# Antibody Fv variants against ferrous iron transport protein A

The target was bacterial ferrous iron transport protein A.

Target sequence: MLRPLSDLKSGERGIVRELQGGRRLAARLAGLGLTPGALVGVVHNYGRGPLTVAVLHTRVALGLGQAARVLVETTEAER

Starting Fv, numbered sequentially along each chain: VH: QVQLQQPGAELVKPGASVKLSCKASGYIFTNYYMHWVKQRPGHGLEWIGEIDPEDGDTNYNEKIQKKATLTADKSSSTAFMQLSSLTSEDSAVYYCAREASGGALAVWGAGTTVTVSS VL: DILLTQSPAILSVSPGERVSFSCRASQSVSDSLHWYQQRTNGSPRLLIKYASSLESGIPSRFSGSGSGTDFTLSINSVESEDIANYYCQQSKSGTLTFGSGTKLEIK

Computed backbone of the complex, before any changes:
């Protein structure tokens, strides 16, 4: 099931499947490790302001507008 | 409630510039992309471009003549579009629209009708 | 970039009839296809997002289907308030595009 990364709650994880938006935004997100196939976890999402995600063993802050363009698949049924 | 306020009308002379405003309220301005859409009378919707108010980054429709420059002022929660070198082809309604997620435009202003008089 | 073709340009139906609007993309947009209603002198109104997800506050007589290149918006039983233009819009690419629209008329 594809969901915007901005819709995942704190503690949820997903696999990046699509990046929507222009080439410049896609390049920035790819530079952070947000590429198709990457595992991403939401560390903090308070529903307002930037969310903190874990990707490639690092933590990054991501604006909600940018996160809303990262589509992830939530596939962990046995968590 | 989430609102986007646009002035109703602008009358401008050919060759001039106009700066259209879109004042956001009811949400955190920097959390969502802002889009601008043109609609000429009797025509459909044409995407002009977008701005991320968080960092000011813009992306424009490359398939049309660039007339627009998008900016955003965080302190007033206002997005702006400047249209330059106006001709009668630029007479249209211009909407601002806030992206919810994934490029779906959930909130629209009422539009500003720009009339370029000859 | 991605061209969206809507057909027909005008649909004329009686109240209570089912109507369907077609949108075809020149290349796959996956599920990144959204539908809008615009009444005369009104702003566009988001109806359906991601091909089939009904936007909050939109009547359940509206539905969307499709994926990839062929998409359909349906009104199960048309009401007089549904007189409007209907547009599809894709967000798969960095350049958003709208279809040319289909006008719904009520006989």
């Amino acid at each position: 099931m594809l969901r915007p990364l901005s819709d995942l709650k704190s503690g949820e994880r997903g696999i990046v499947r699509e990046l929507q938006g222009g080439r410049r935004l896609a390049a920035r997100l790819a530079g952070l490790g947000l590429t198709p196939g990457a595992l991403v976890g939401v560390v903090h999402n308070y529903g307002r302001g930037p969310l903190t995600v874990a990707v490639l063993h690092t933590r990054v802050a991501l604006g909600l507008g940018q996160a809303a363009r990262v589509l992830v698949e939530t596939t962990e049924a046995e968590r | 409630q989430v609102q986007l306020q646009q002035p109703g009308a602008e009358l401008v002379k050919p060759g001039a510039s106009v700066k259209l405003s879109c004042k956001a309220s009811g949400y955190i301005f920097t959390n969502y992309y802002m889009h601008w859409v043109k609609q000429r009378p009797g025509h459909g919707l044409e995407w002009i471009g977008e701005i991320d108010p968080e960092d000011g980054d813009t992306n424009y429709n490359e398939k049309i003549q660039k007339k627009a420059t998008l900016t955003a002022d965080k302190s007033s929660s206002t997005a702006f579009m400047q249209l330059s070198s106006l001709t009668s082809e630029d007479s249209a309604v211009y909407y601002c629209a806030r992206e919810a997620s994934g490029g779906a435009l959930a909130v629209w202003g009422a539009g500003t009708t720009v009339t370029v008089s000859s | 970039d991605i061209l969206l073709t809507q057909s027909p340009a005008i649909l004329s139906v009686s109240p209570g009839e089912r109507v369907s609007f077609s949108c075809r993309a020149s290349q796959s947009v996956s599920d990144s296809l959204h539908w809008y209603q615009q009444r005369t002198n009104g702003s566009p109104r988001l109806l359906i997002k991601y091909a089939s997800s009904l936007e909050s506050g939109i009547p359940s007589r509206f539905s969307g289907s499709g994926s990839g290149t062929d998409f359909t918006l349906s009104i199960n039983s048309v009401e007089s308030e549904d007189i409007a233009n209907y547009y599809c819009q894709q967000s798969k690419s960095g350049t958003l595009t709208f279809g040319s629209g289909t006008k719904l008329e009520i006989k």

All structures and effects on binding reported here were computed, not measured.

## 1. Heavy Y32L and light S91A

Combining heavy Y32L with light S91A gave a poorer predicted binder than the starting design, the first reference. Heavy Y32 in CDR-H1 had only grazed target G65, as had light S91 in CDR-L3 target Q20. The candidate could not be placed reliably, and such marginal contacts did not explain why.

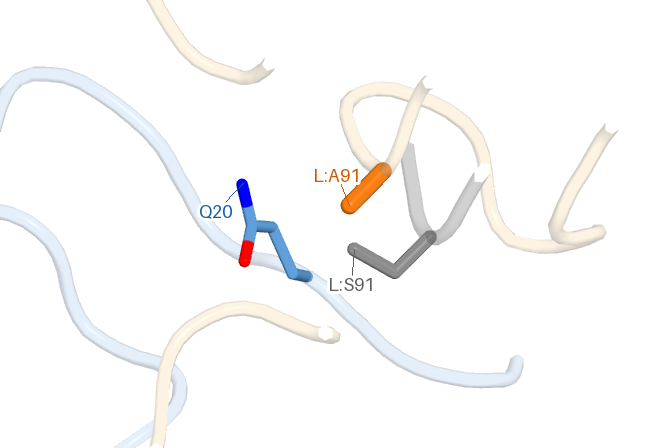
Light S91A near target Q20, with the old side chain gray, the new one orange and target residues blue. Each close-up shows one of several predicted models, with close polar atoms joined by dashes; only those that persist from model to model count as bonds in the text.

## 2. Heavy E50S and heavy D52A

With heavy E50S and D52A, both in CDR-H2, the modelled interaction got weaker and the binding geometry became uncertain. Heavy E50 had formed a salt bridge with target R69, while heavy D52 lay at the edge of target Q66. Serine is short and neutral, so losing that bridge probably contributed.

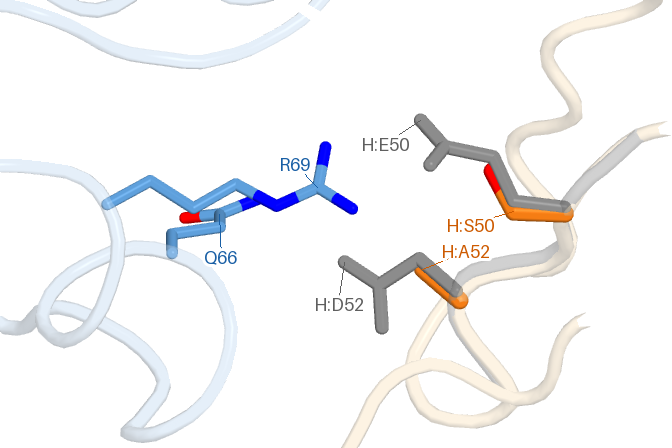
Heavy E50S and D52A overlaid on the reference pose, with target Q66 and R69.

## 3. Light S30N and light S91R

Light S30N and S91R were together expected to enhance affinity, and this candidate became the reference. Light position 30 in CDR-L1 skimmed target E18 both before and after. The longer light R91 packed against target G21, although it brought a positive charge near target R69.

The backbone hydrogen bond from heavy G102 to target A68 disappeared, as did the salt bridge from light K92 to target E18. The new packing may have outweighed these costs, but neither mutation was tested alone.

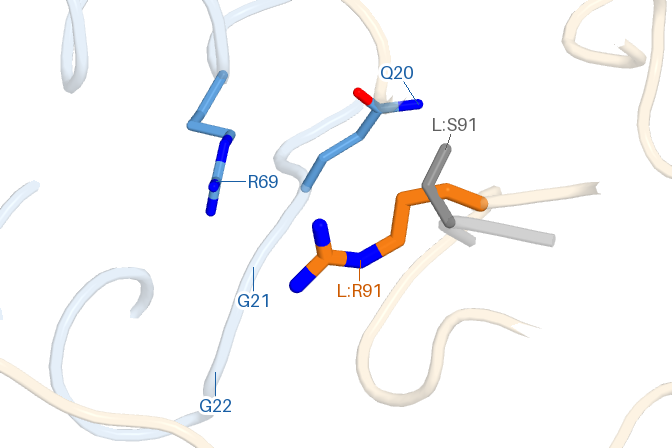
Light S91R with target Q20, G21, G22 and R69.

## 4. Heavy Y33G and light S93D

Heavy Y33G with light S93D was predicted to destabilize the complex greatly. The ring of heavy Y33 in CDR-H1 had rested on target G65 and R69, whereas light S93 only brushed target G21. No dependable pose emerged, plausibly because glycine left nothing to fill the ring's place.

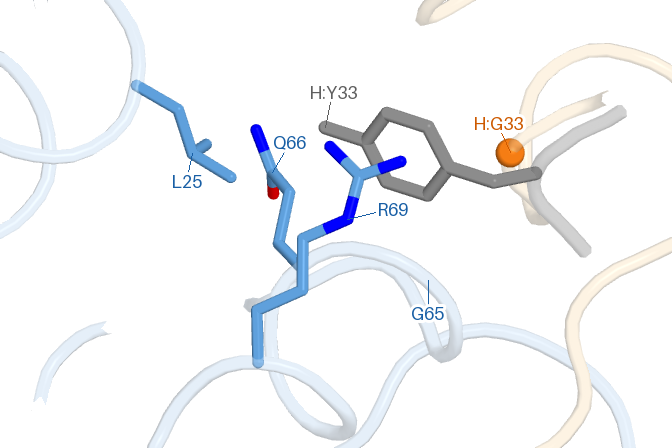
Heavy Y33G with target L25, G65, Q66 and R69.

## 5. Heavy Y33A and heavy D57E

A much poorer predicted binder resulted from heavy Y33A and D57E, and its position on the target was unresolved. A methyl group could hardly replace the ring against target G65 and R69. Heavy D57 had been salt-bridged to target R24, and glutamate kept the charge but lengthened the side chain, so either mutation could have contributed.

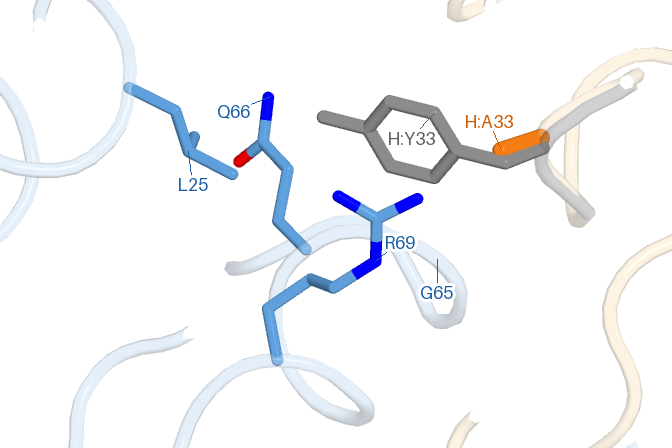
Heavy Y33A overlaid on the reference pose, with target L25, G65, Q66 and R69.

## 6. Heavy I28V and heavy D55E

The pairing of heavy I28V and D55E was expected to reduce affinity. Heavy I28 in CDR-H1 had packed against target R48, which the smaller valine scarcely reached. Heavy E55 in CDR-H2 kept the salt bridge to target R28 and added a hydrogen bond to target Q66, while light Y50 gained packing on target P4. The loss at target R48 may have mattered more than these additions.

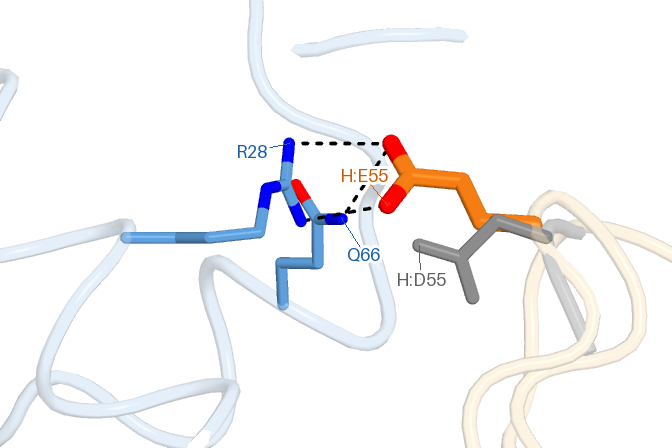
Heavy D55E with target R28 and Q66.

## 7. Heavy N31Y and heavy E99W

After heavy N31Y and E99W, the modelled interaction got far weaker, with no credible pose. Heavy N31 had packed on target L64 and made a backbone-to-backbone hydrogen bond with target G65. Heavy E99 in CDR-H3 had been salt-bridged to target R69. The bulky aromatics may have crowded the site, and tryptophan could not balance the arginine's charge.

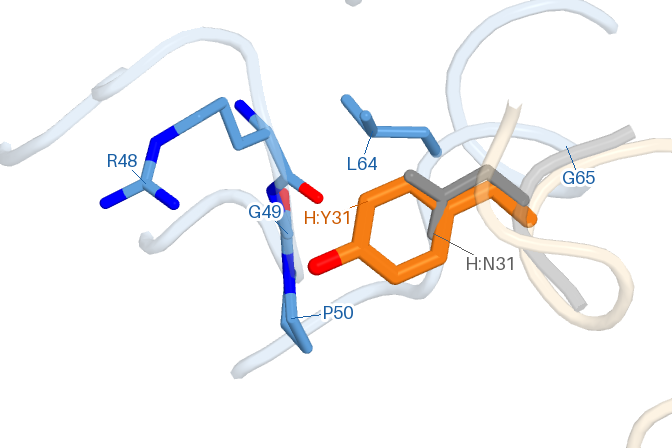
Heavy N31Y overlaid on the reference pose, with target R48, G49, P50, L64 and G65.

## 8. Heavy Y33F and light N30S

Heavy Y33F and the reversion light N30S were expected to reduce affinity sharply, and the candidate could not be positioned with confidence. Phenylalanine retained the ring that had covered target G65 and R69 but lacked the hydroxyl. Light N30 had made only glancing contact with target E18, which suggested, without proving, that the hydroxyl mattered.

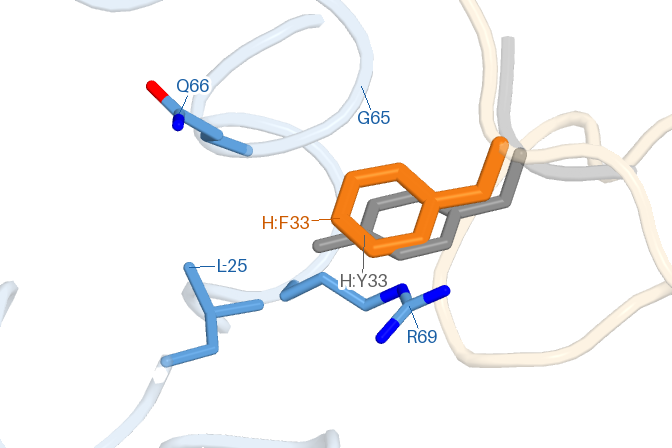
Heavy Y33F with target L25, G65, Q66 and R69.

## 9. Heavy D52Q and light R91K

The candidate carrying heavy D52Q and light R91K was a far poorer predicted binder, with an uncertain orientation. Heavy D52, bordering target Q66, became longer and neutral. At light position 91, lysine kept the positive charge but lacked the flat guanidinium group, which may have aided packing on target G21.

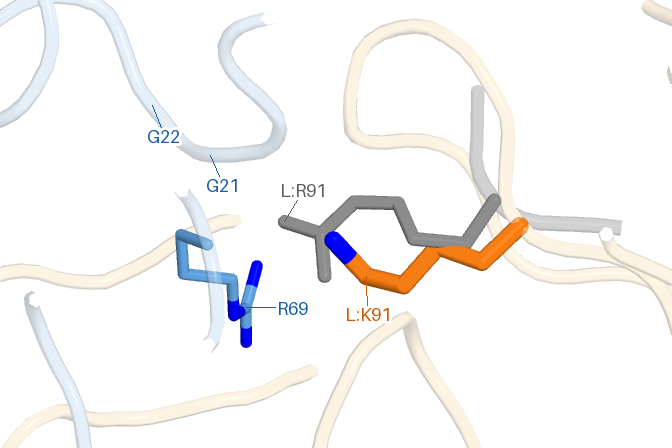
Light R91K with target G21, G22 and R69.

## 10. Heavy D52V and light Y50V

Substantial destabilization of the complex was predicted for heavy D52V with light Y50V, and no reliable pose was obtained. Light Y50 in CDR-L2 had lacked a consistent target contact, and heavy D52 only just met target Q66. A branched, nonpolar valine may have fitted poorly beside that amide, but the contacts did not account for so large a loss.

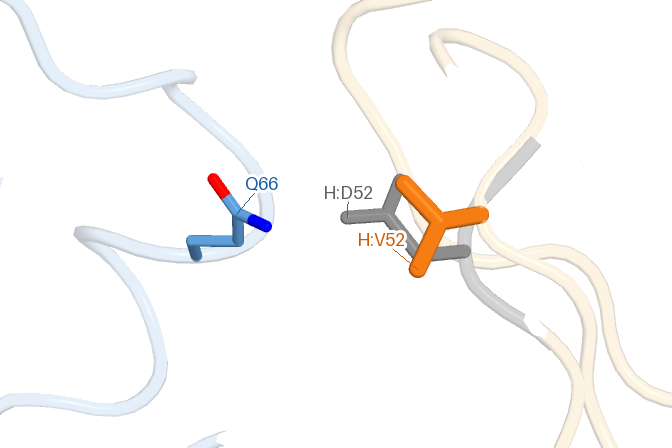
Heavy D52V with target Q66.

## 11. Heavy Y33F and light N30Y

The modelled interaction got much weaker with heavy Y33F and light N30Y, again without a settled pose. Light N30, on the fringe of target E18, was enlarged this time rather than shortened. A similar result with a different partner mutation pointed toward heavy Y33F, although a preference for asparagine at light position 30 remained possible.

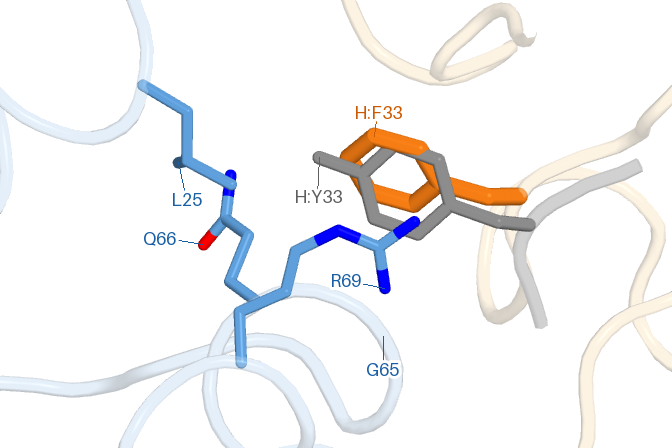
Heavy Y33F with target L25, G65, Q66 and R69.

## 12. Heavy N31D and light D31N

Heavy N31D and light D31N were predicted to stabilize the complex, and both were carried into the new reference. Heavy D31 preserved the packing on target L64 and the backbone bond with target G65, and added a hydrogen bond to the backbone of target G49. A carboxylate readily accepts such bonds and may also have suited the nearby target R48.

Light position 31, previously without steady contact, now grazed target L2, while light G94 lost its backbone hydrogen bond with target G21. The gain could not be assigned to either mutation alone.

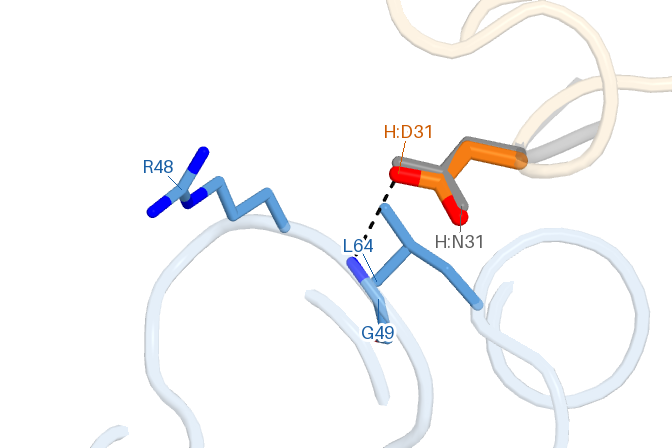
Heavy N31D with target R48, G49 and L64.

## 13. Heavy S101L and light Y50K

Introducing heavy S101L and light Y50K produced a better predicted binder, which became the reference. Heavy S101 in CDR-H3 had packed on target P4, whereas leucine lay against target L64 and A68, a nonpolar patch suited to its side chain. Light Y50 had by now come to rest on target P4, which lysine only brushed.

Heavy Y33 also gained packing on target Q66, and light R91 lost a backbone hydrogen bond to target Q20. Better hydrophobic burial was a likely, though not isolated, source of the improvement.

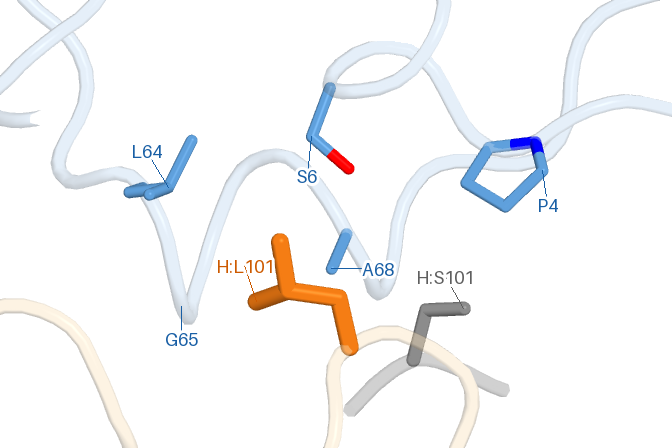
Heavy S101L with target P4, S6, L64, G65 and A68.

## 14. Heavy D52G and heavy N59Q

Lower affinity was expected from heavy D52G combined with N59Q. In the current reference, heavy D52 packed against and hydrogen-bonded to target Q66. Glycine did neither, and heavy Y33 also lost its packing on that residue. Heavy Q59 skimmed target G21 and G22, where asparagine had skimmed only G22, apparently offering too little in return.

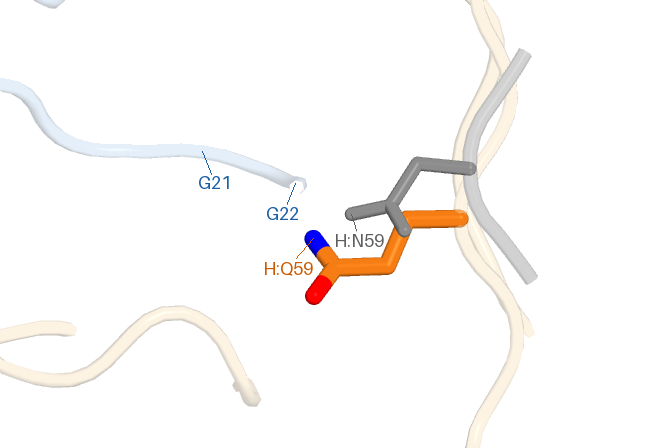
Heavy N59Q with target G21 and G22.

## 15. Heavy Y33R and heavy D57E

Heavy Y33R plus D57E was predicted to destabilize the complex severely, leaving no trustworthy pose. The ring covering target G65, Q66 and R69 gave way to a flexible cation that target R69 would probably repel. The longer acid might also have disturbed the salt bridge from heavy position 57 to target R24.

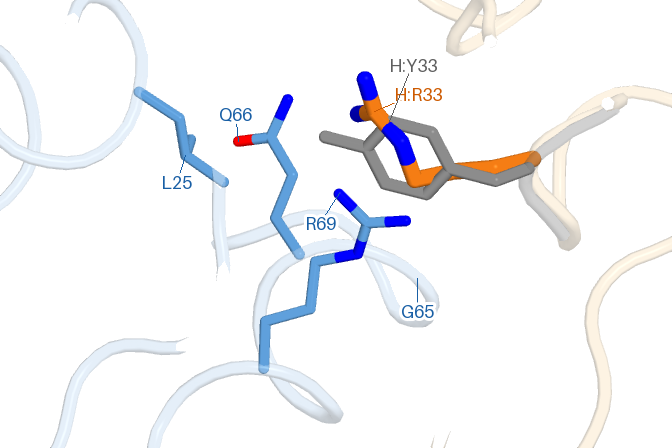
Heavy Y33R overlaid on the reference pose, with target L25, G65, Q66 and R69.

## 16. Heavy D31N and heavy Y33F

With heavy D31N and Y33F, the modelled interaction got considerably weaker. Heavy N31 kept its contacts with target L64 and G65, but hydrogen-bonded to the backbone of target R48 instead of G49. Heavy F33 still packed on target G65 and R69 but no longer on Q66. This was consistent with a role for the tyrosine hydroxyl, although the reversion at heavy position 31 may have shared the cost.

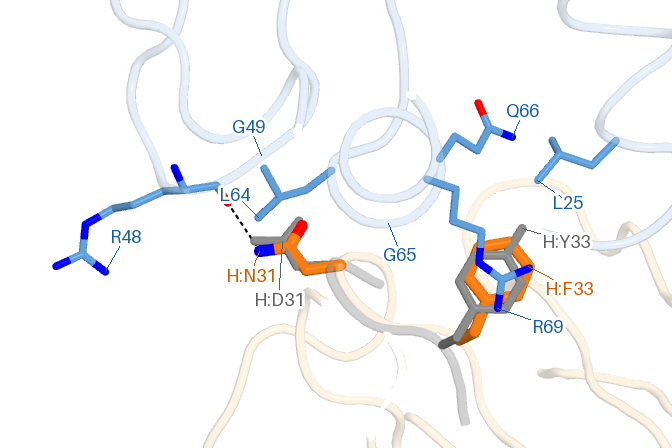
Heavy D31N and Y33F with target L25, R48, G49, L64, G65, Q66 and R69.

## Final design and the target's preferences

Candidate 13 was the best overall, a far better predicted binder than the starting design, with a confidently modelled interface. It carried heavy N31D and S101L and light S30N, D31N, Y50K and S91R.

Final sequence: VH: QVQLQQPGAELVKPGASVKLSCKASGYIFTDYYMHWVKQRPGHGLEWIGEIDPEDGDTNYNEKIQKKATLTADKSSSTAFMQLSSLTSEDSAVYYCAREALGGALAVWGAGTTVTVSS VL: DILLTQSPAILSVSPGERVSFSCRASQSVNNSLHWYQQRTNGSPRLLIKKASSLESGIPSRFSGSGSGTDFTLSINSVESEDIANYYCQQRKSGTLTFGSGTKLEIK

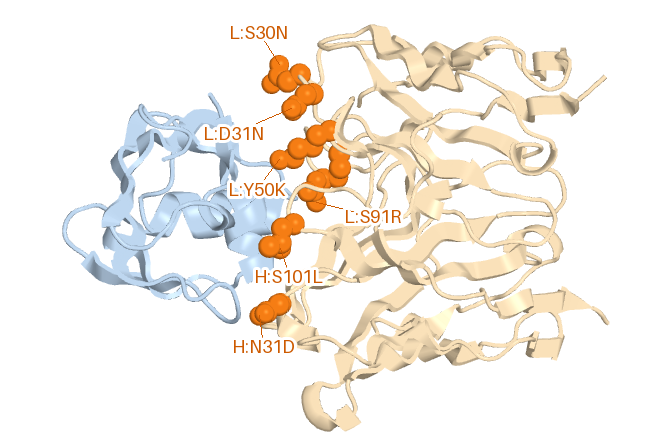
The final complex, with the target pale blue, the binder pale orange and side chains differing from the start shown as orange spheres.

The predictions favored an acidic heavy chain facing this arginine-rich surface. Heavy E50 and E99 paired with target R69, heavy D55 with target R28, heavy D57 with target R24, and framework heavy E62 with target R23. Short acids also suited the hydrogen-bonding sites, with heavy D31 meeting the backbone of target G49, and heavy D52 and D55 meeting target Q66.

Among these charges, the favored packing came from tyrosine at heavy position 33 over target G65, Q66 and R69, leucine at heavy position 101 on target L64 and A68, and isoleucine at heavy position 28 against target R48. On the light chain, S32 hydrogen-bonded to target Q20, and R91 packed on target R69 despite their like charges.

The predictions argued against replacing heavy Y33, even with phenylalanine, against replacing heavy D52, and against removing the acids around target R69. Bulk at heavy position 31, a smaller residue at heavy position 28, longer acids at heavy positions 55 and 57, and lysine at light position 91 also appeared only in poorer predicted binders. Because every candidate combined two mutations, each of these preferences remained an inference.